User: A tryptophan sits on a loop beside a sheet of strands in the CRISPR-associated endoribonuclease Cas2. How does this nanobody engage that site?

Target: MYVLIVYDVEEKRVAKVNKFLKTYLNWVQNSVFEGELTEAQLNRIVLWFKGHLDLECDSVLIYTASSEKWLSKRVIGVEKNSTDNIL

Starting nanobody: EVQLVESGGGLVQAGGSLRLSCAASGFTSSSLFEGWYRQAPGKQRVVVASIFILGKTEYPDSVKGRFTISRDNAKNTVYLQMNSLKPEDTAVYYCAKIYANRPGEEHWGQGTQVTVSS

Here is the predicted structure of the unmutated complex.
Amino acid sequence: MYVLIVYDVEEKRVAKVNKFLKTYLNWVQNSVFEGELTEAQLNRIVLWFKGHLDLECDSVLIYTASSEKWLSKRVIGVEKNSTDNIL
Amino acid sequence: EVQLVESGGGLVQAGGSLRLSCAASGFTSSSLFEGWYRQAPGKQRVVVASIFILGKTEYPDSVKGRFTISRDNAKNTVYLQMNSLKPEDTAVYYCAKIYANRPGEEHWGQGTQVTVSS
């Protein structure tokens, strides 16, 4: 599946998250990664985030593309965006 | 203040081609994602083309090989080239974008009608 990951984490964790995601995905820009993942790889990434982030102040958005949907959004931690509910 | 405007729809015979455009105003940031969707009468809106910031494209099997998404970042415009059109391609076509400075927000156009006659 094709995956886009966007994160906003505290500065003390930025380097660790960046280093970790580089083992799976392509760096796009600051706090943005994308690439092809298996479902098992994505599940390992989600578990890693849950074990290493402060879910009360860190935020991760995970978008996946499938043939039935253009993107499915998953949020880990605080949702820091959008008061606009776009379908 | 963000506006997306689709154009290029119309009536075309089966086997024909159309090129849709989606022009954005009010933005200067890179898009994380740009997509084309369609909605036939009485059906759900479905994706027909996607392009990501690094240029990866995705297509459902129903249009793969016939539809091509492309973008021109200098013009803030995304295109959908539709070839070998079929009556089942008849729908309202919408563009959608997610911008790098607003990644949690999806922006949508108002749609353009495509009608393919047999």

Model: Target Trp70 rests against binder framework residues Tyr37 and Val47, while the binding loops cover the neighbouring surface, including target Tyr2, Leu4, Val6, Val28 and Tyr63. All structures here are modelled, so every binding effect is a prediction rather than a measurement. Numbering is sequential along each chain, not by antibody convention. Each round mutates the parent sequence, the best binder so far, and only improvements carry forward.

User: What does p.Leu54Lys + p.Lys56Asn do in CDR2?

Model: It underperforms in silico. Position 54 still touches target Val28 and Glu34, and position 56 still meets target Tyr2. The contacts leave the loss unexplained, though charged lysine may suit the nonpolar valine less than leucine does.

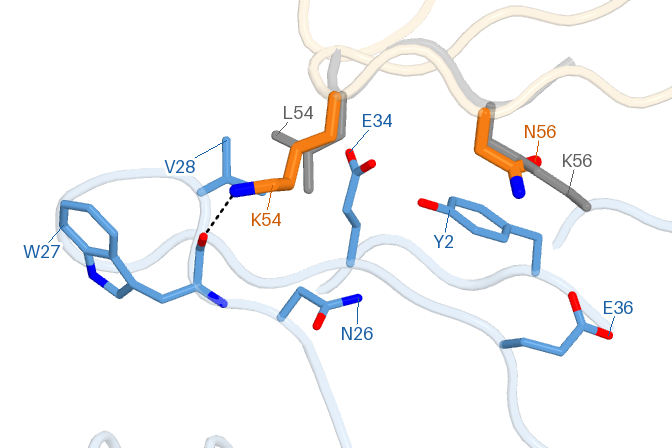
The p.Leu54Lys + p.Lys56Asn mutations near target Tyr2, Val28 and Glu34, with old side chains gray, new ones orange and target residues blue. Only one of the repeated predictions is pictured each time, with dashes for its possible hydrogen bonds; only those that persist from model to model count as bonds in the text.

User: And p.Phe33Arg + p.Pro103Trp?

Model: This pair is predicted to bind far more weakly. In the parent sequence, Phe33 of CDR1 lies against target Leu71, and Pro103 of CDR3 against target Val6. The variant has no reliable placement, so buried charge and excess bulk are only possible causes.

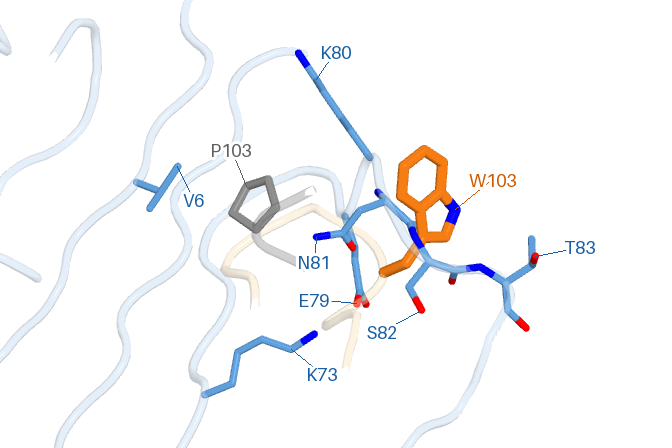
The p.Pro103Trp mutation overlaid on the parent pose, near target Val6 and Asn81.

User: What about p.Lys56Met + p.Ile98Phe + p.Glu105Lys?

Model: The combination underperforms in silico. Met56 retains target Tyr2. In CDR3, Phe98 reaches target Leu4 as well as Tyr63, but position 105 loses target Ser82. Extra nonpolar contact is evidently no guarantee of improvement.

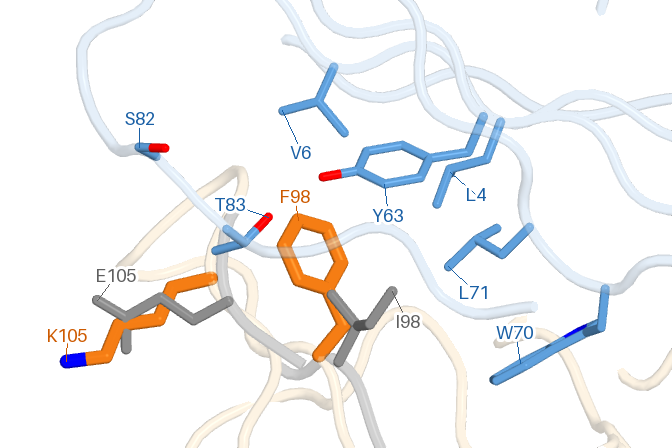
The p.Ile98Phe + p.Glu105Lys mutations near target Leu4, Tyr63 and Ser82.

User: How does p.Phe52Ile + p.Pro103Tyr fare?

Model: It underperforms heavily in silico, with no dependable pose. The parent's Phe52, in CDR2, spans target Tyr2, Leu4 and Ala65. Losing that ring, enlarging Pro103, or both could spoil the fit.

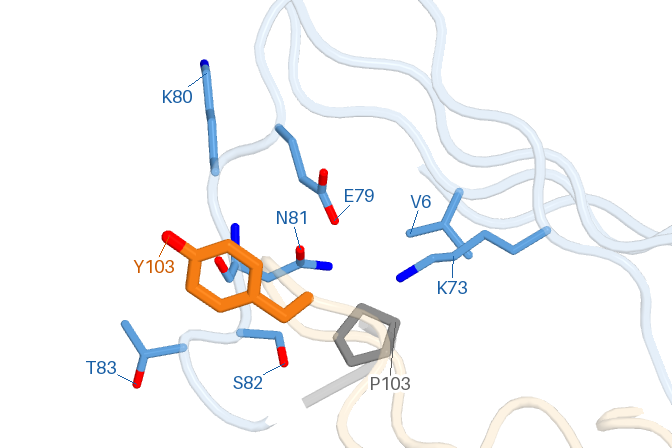
The p.Pro103Tyr mutation overlaid on the parent pose, near target Val6 and Lys73.

User: What happens with p.Ile53Val?

Model: The variant is predicted to bind more tightly and becomes the parent sequence. This CDR2 position keeps target Val28 and gains a backbone hydrogen bond to target Glu34. Binder Val47 and Leu54 also reach target Glu68 and Asn26, respectively. A shorter side chain may let the loop settle closer.

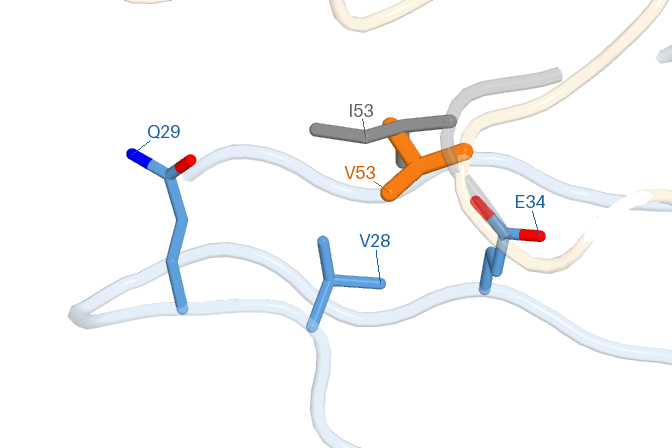
The p.Ile53Val mutation beside target Val28, Gln29 and Glu34.

User: And p.Val53Ser + p.Glu106Phe?

Model: It outperforms in silico, and both mutations carry forward. Ser53 gives up target Val28 but keeps the backbone bond. In CDR3, position 106 trades packing and a hydrogen bond with target Trp70 for contact with target Leu71, a plausible nonpolar partner for phenylalanine. Neither mutation can be credited alone.

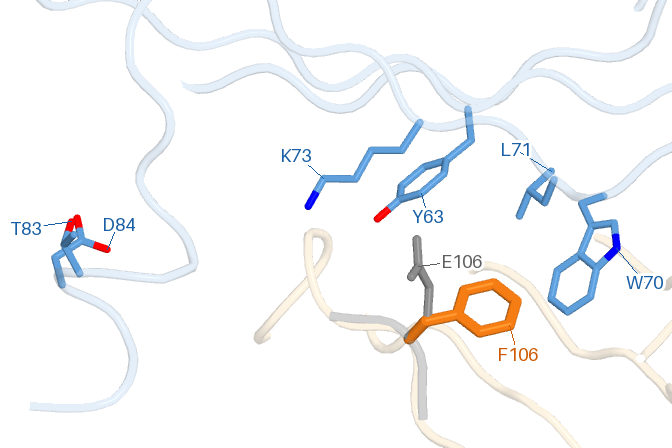
The p.Glu106Phe mutation near target Trp70 and Leu71.

User: What does p.Phe106Asp do?

Model: Predicted binding is much weaker. Position 106 shifts from target Leu71 to Leu87, and binder Gly104 loses its backbone hydrogen bond to target Lys73. A short, charged side chain probably suits this nonpolar patch poorly and unsettles the loop.

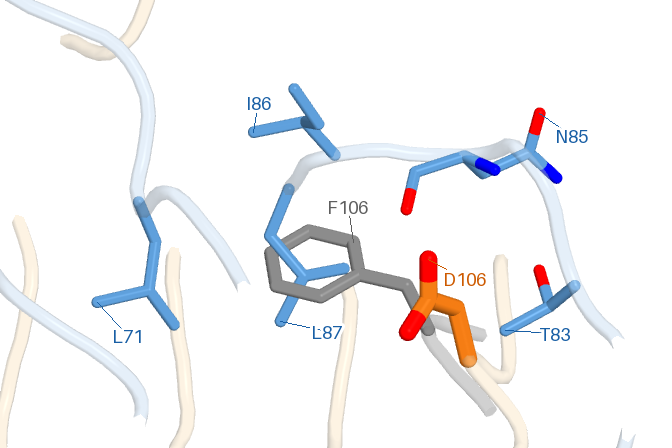
The p.Phe106Asp mutation near target Leu71 and Leu87.

User: How about p.Phe33Tyr + p.Phe52Asp + p.Ile98Val?

Model: In silico it underperforms by a wide margin, and its placement is uncertain. The original side chains together cover target Tyr2, Leu4, Tyr63, Ala65 and Leu71. Burying aspartate there is probably costly, although this round does not isolate it.

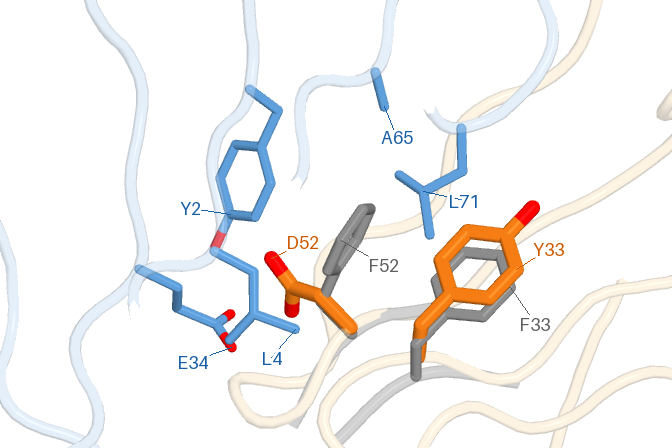
The p.Phe33Tyr + p.Phe52Asp mutations overlaid on the parent pose, near target Tyr2, Leu4 and Leu71.

User: And p.Leu32Val + p.Leu54Ile?

Model: The pair is predicted to bind far more weakly. Position 32, in CDR1, still touches target Leu4 and Val32, but position 54 loses target Val28 and its backbone bond to target Glu34. Binder Phe52 also leaves target Ala65. Both replacements branch nearer the backbone, which suggests that shape matters alongside hydrophobicity.

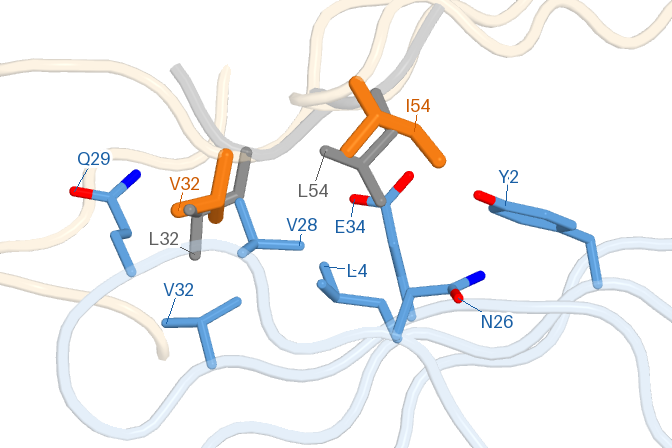
The p.Leu32Val + p.Leu54Ile mutations near target Leu4, Val28, Val32 and Glu34.

User: What comes of p.Pro103Leu?

Model: It underperforms sharply in silico. Leucine keeps proline's contacts with target Val6 and Leu61, but the backbone bond to target Tyr63 passes to binder Gly104, which releases target Lys73. Proline's ring may hold the backbone in its preferred bonding arrangement.

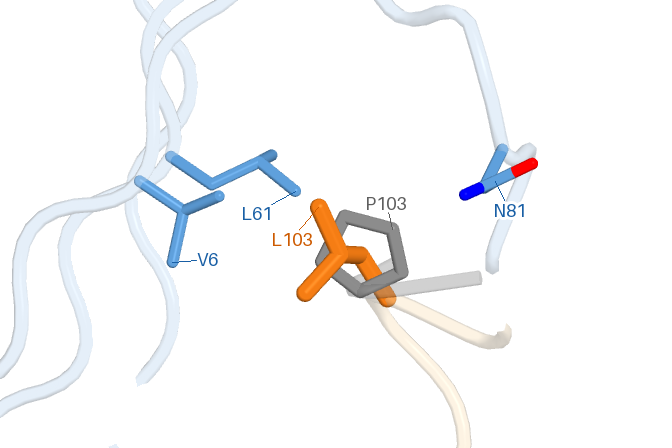
The p.Pro103Leu mutation beside target Val6 and Leu61.

User: What about p.Leu32Pro + p.Ser53Thr?

Model: Much weaker binding is predicted. Position 32 loses target Val32, even as Thr53 picks up target Val28 and binder Lys56 forms a salt bridge with target Glu36. Proline's shorter reach or backbone constraint may outweigh those gains.

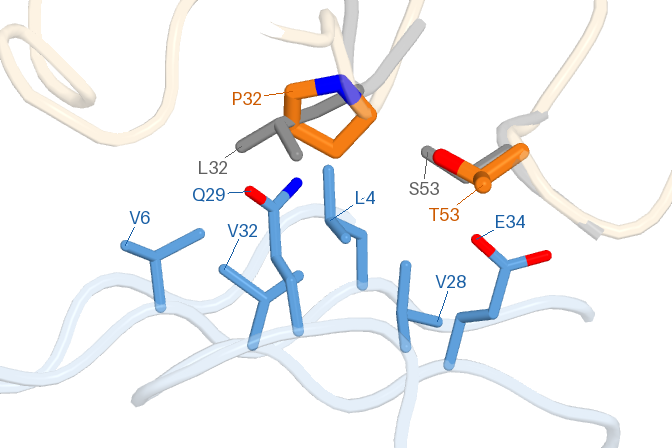
The p.Leu32Pro + p.Ser53Thr mutations near target Leu4, Val28 and Val32.

User: And p.Leu54Lys + p.Arg102His?

Model: This round underperforms in silico. Lys54 keeps leucine's contacts and adds a hydrogen bond to the backbone of target Trp27. Position 102 merely grazes the target, at Asn85 before and Asn81 after. The contacts give no clear cause, though partly burying lysine could be costly.

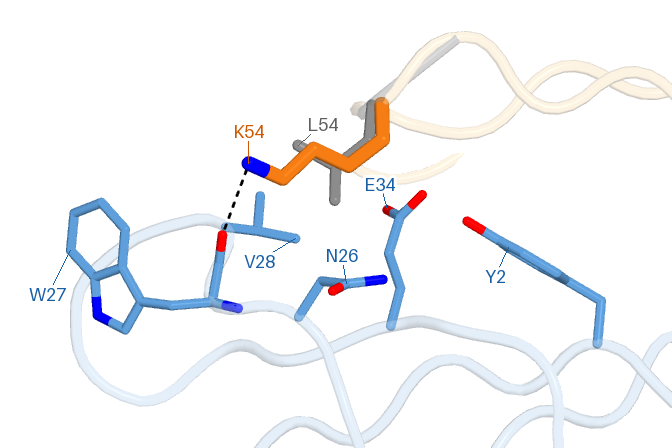
The p.Leu54Lys mutation near target Trp27, Val28 and Glu34.

User: How does p.Ile98Gln + p.Pro103Leu compare?

Model: It is predicted to bind far more weakly, and no trustworthy pose emerges. Leu103 is already unfavorable alone, so the effect of replacing Ile98 with a polar residue beside target Tyr63 remains unclear.

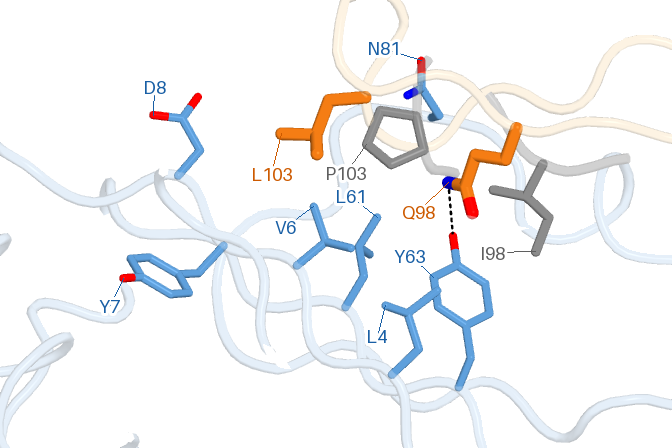
The p.Ile98Gln + p.Pro103Leu mutations with target Val6, Leu61 and Tyr63.

User: What does p.Ser30Arg + p.Ile98Phe + p.Arg102Glu give?

Model: It greatly underperforms in silico. Position 30 moves its hydrogen bond from target Gln29 to the Val28 backbone, Phe98 adds target Leu4, and Glu102 makes no lasting contact. Binder Pro103 and Gly104 lose their backbone bonds to the target, suggesting a displaced CDR3.

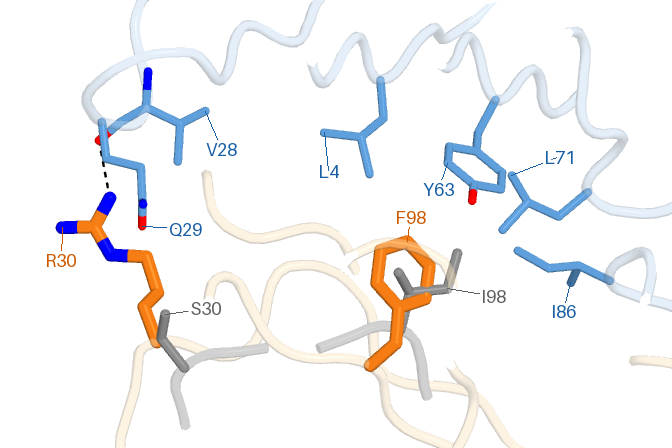
The p.Ser30Arg + p.Ile98Phe mutations near target Leu4, Val28, Gln29 and Tyr63.

User: And p.Leu32Ile + p.Glu58Asp + p.Gly104Pro?

Model: These are predicted to weaken binding. Ile32 keeps leucine's partners, and position 58 no longer crowds the negative charge of target Glu36. However, Pro104 takes over target Val6 and Leu61 from Pro103 and bonds to target Asn81 instead of Lys73. That shift may cost more than the charge relief provides.

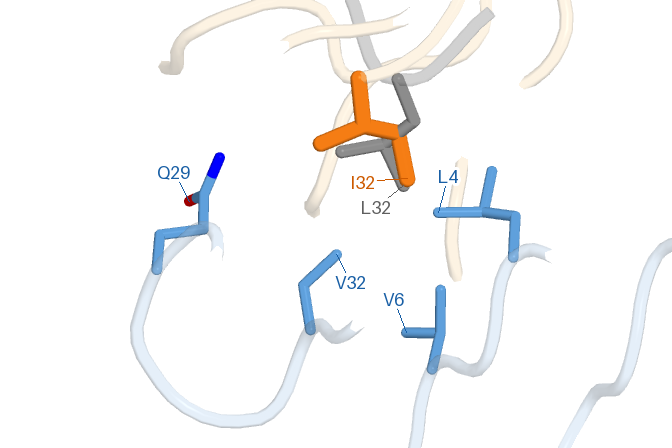
The p.Leu32Ile mutation beside target Leu4 and Val32.

User: What about p.Leu32Gln + p.Phe33Leu + p.Tyr59Phe?

Model: In silico, the trio underperforms badly. Gln32 loses target Val32, Leu33 retains target Leu71, and position 59 stays off the interface. Binder Ser30 and Gly104 lose hydrogen bonds, despite new packing elsewhere against target Ile86. A polar amide may be a poor substitute for Leu32.

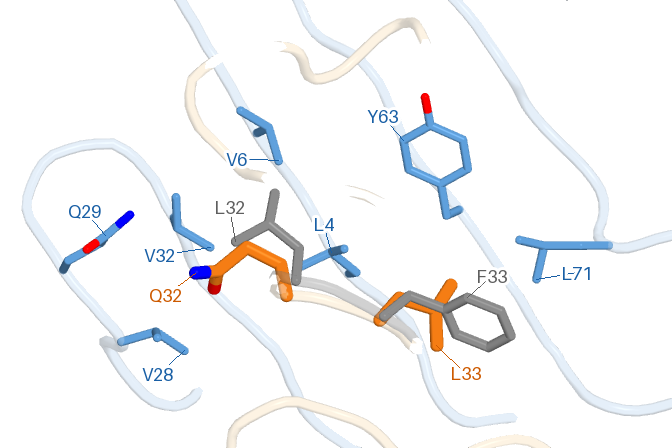
The p.Leu32Gln + p.Phe33Leu mutations near target Leu4, Val32 and Leu71.

User: How does p.Leu32Asn + p.Lys56Ile + p.Glu105Gln fare?

Model: It is predicted to bind much more weakly. Ile56 keeps target Tyr2 and position 105 remains marginal, while Asn32 loses target Val32. This again suggests, without isolating it, a role for leucine's nonpolar reach.

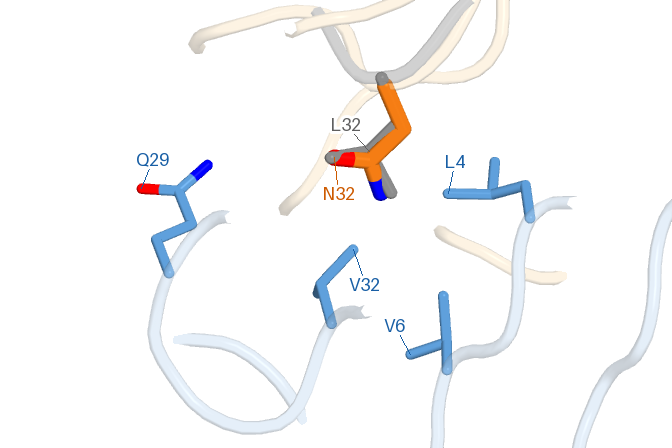
The p.Leu32Asn mutation near target Leu4 and Val32.

User: And p.Ser30Asp + p.Lys56Trp + p.Tyr99Phe?

Model: The combination outperforms in silico and becomes the parent sequence. Trp56 covers target Glu36 as well as Tyr2. Binder Glu58 leaves that like-charged glutamate, touches target Ser66 and hydrogen-bonds to the backbone of target Ser67. Position 30 loses its bond to target Gln29, position 99 still has no stable contact, and Phe106 leaves target Leu71. Broader packing and reduced repulsion may explain the gain, but no mutation is isolated.

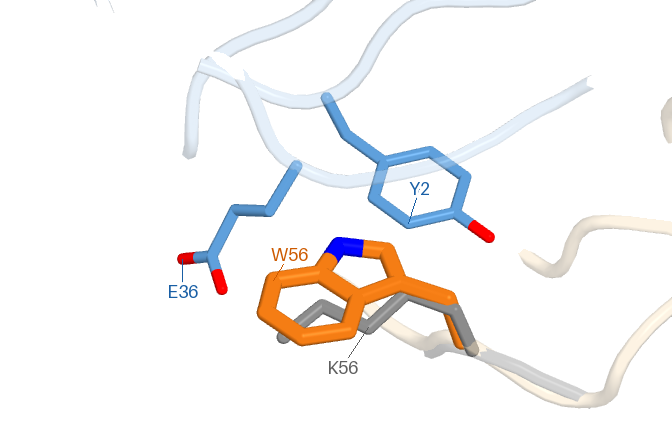
The p.Lys56Trp mutation beside target Tyr2 and Glu36.

User: Which design is best overall?

Model: The one carrying p.Ser30Asp + p.Ile53Ser + p.Lys56Trp + p.Tyr99Phe + p.Glu106Phe far outperforms the start in silico, with a confidently modelled interface.

Its sequence: EVQLVESGGGLVQAGGSLRLSCAASGFTSDSLFEGWYRQAPGKQRVVVASIFSLGWTEYPDSVKGRFTISRDNAKNTVYLQMNSLKPEDTAVYYCAKIFANRPGEFHWGQGTQVTVSS

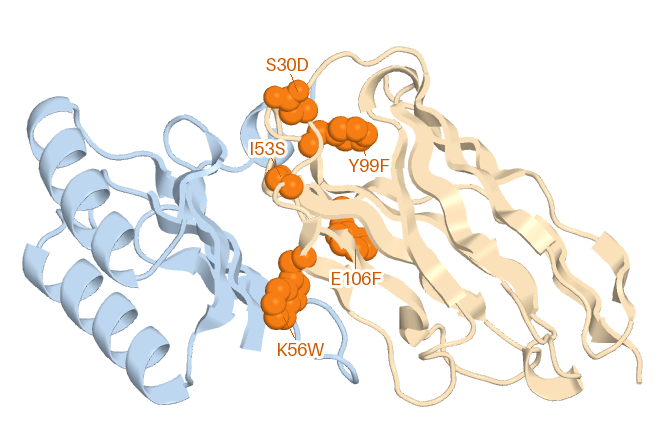
The final complex, with the target pale blue, the binder pale orange and side chains that differ from the start as orange spheres.

User: What does this target want from a binder?

Model: The predictions favor a closely fitted nonpolar cover: binder Leu32 on target Val32, Phe33 on Leu71, Phe52 across Tyr2, Leu4 and Ala65, Leu54 on Val28, and Ile98 on Tyr63, with the framework cradling target Trp70.

They also favor backbone hydrogen bonds, from a small residue at binder position 53 and from Leu54 to target Glu34, and from binder Pro103 and Gly104 to target Tyr63 and Lys73. Aromatic residues at binder positions 56 and 106 accompany gains, though only in combinations.

The clearest changes to avoid in the binder are replacing Pro103 and putting aspartate at 106. Combined mutations also argue against charge or polarity in the nonpolar core, phenylalanine at 98, and reshaping Leu32 or Leu54.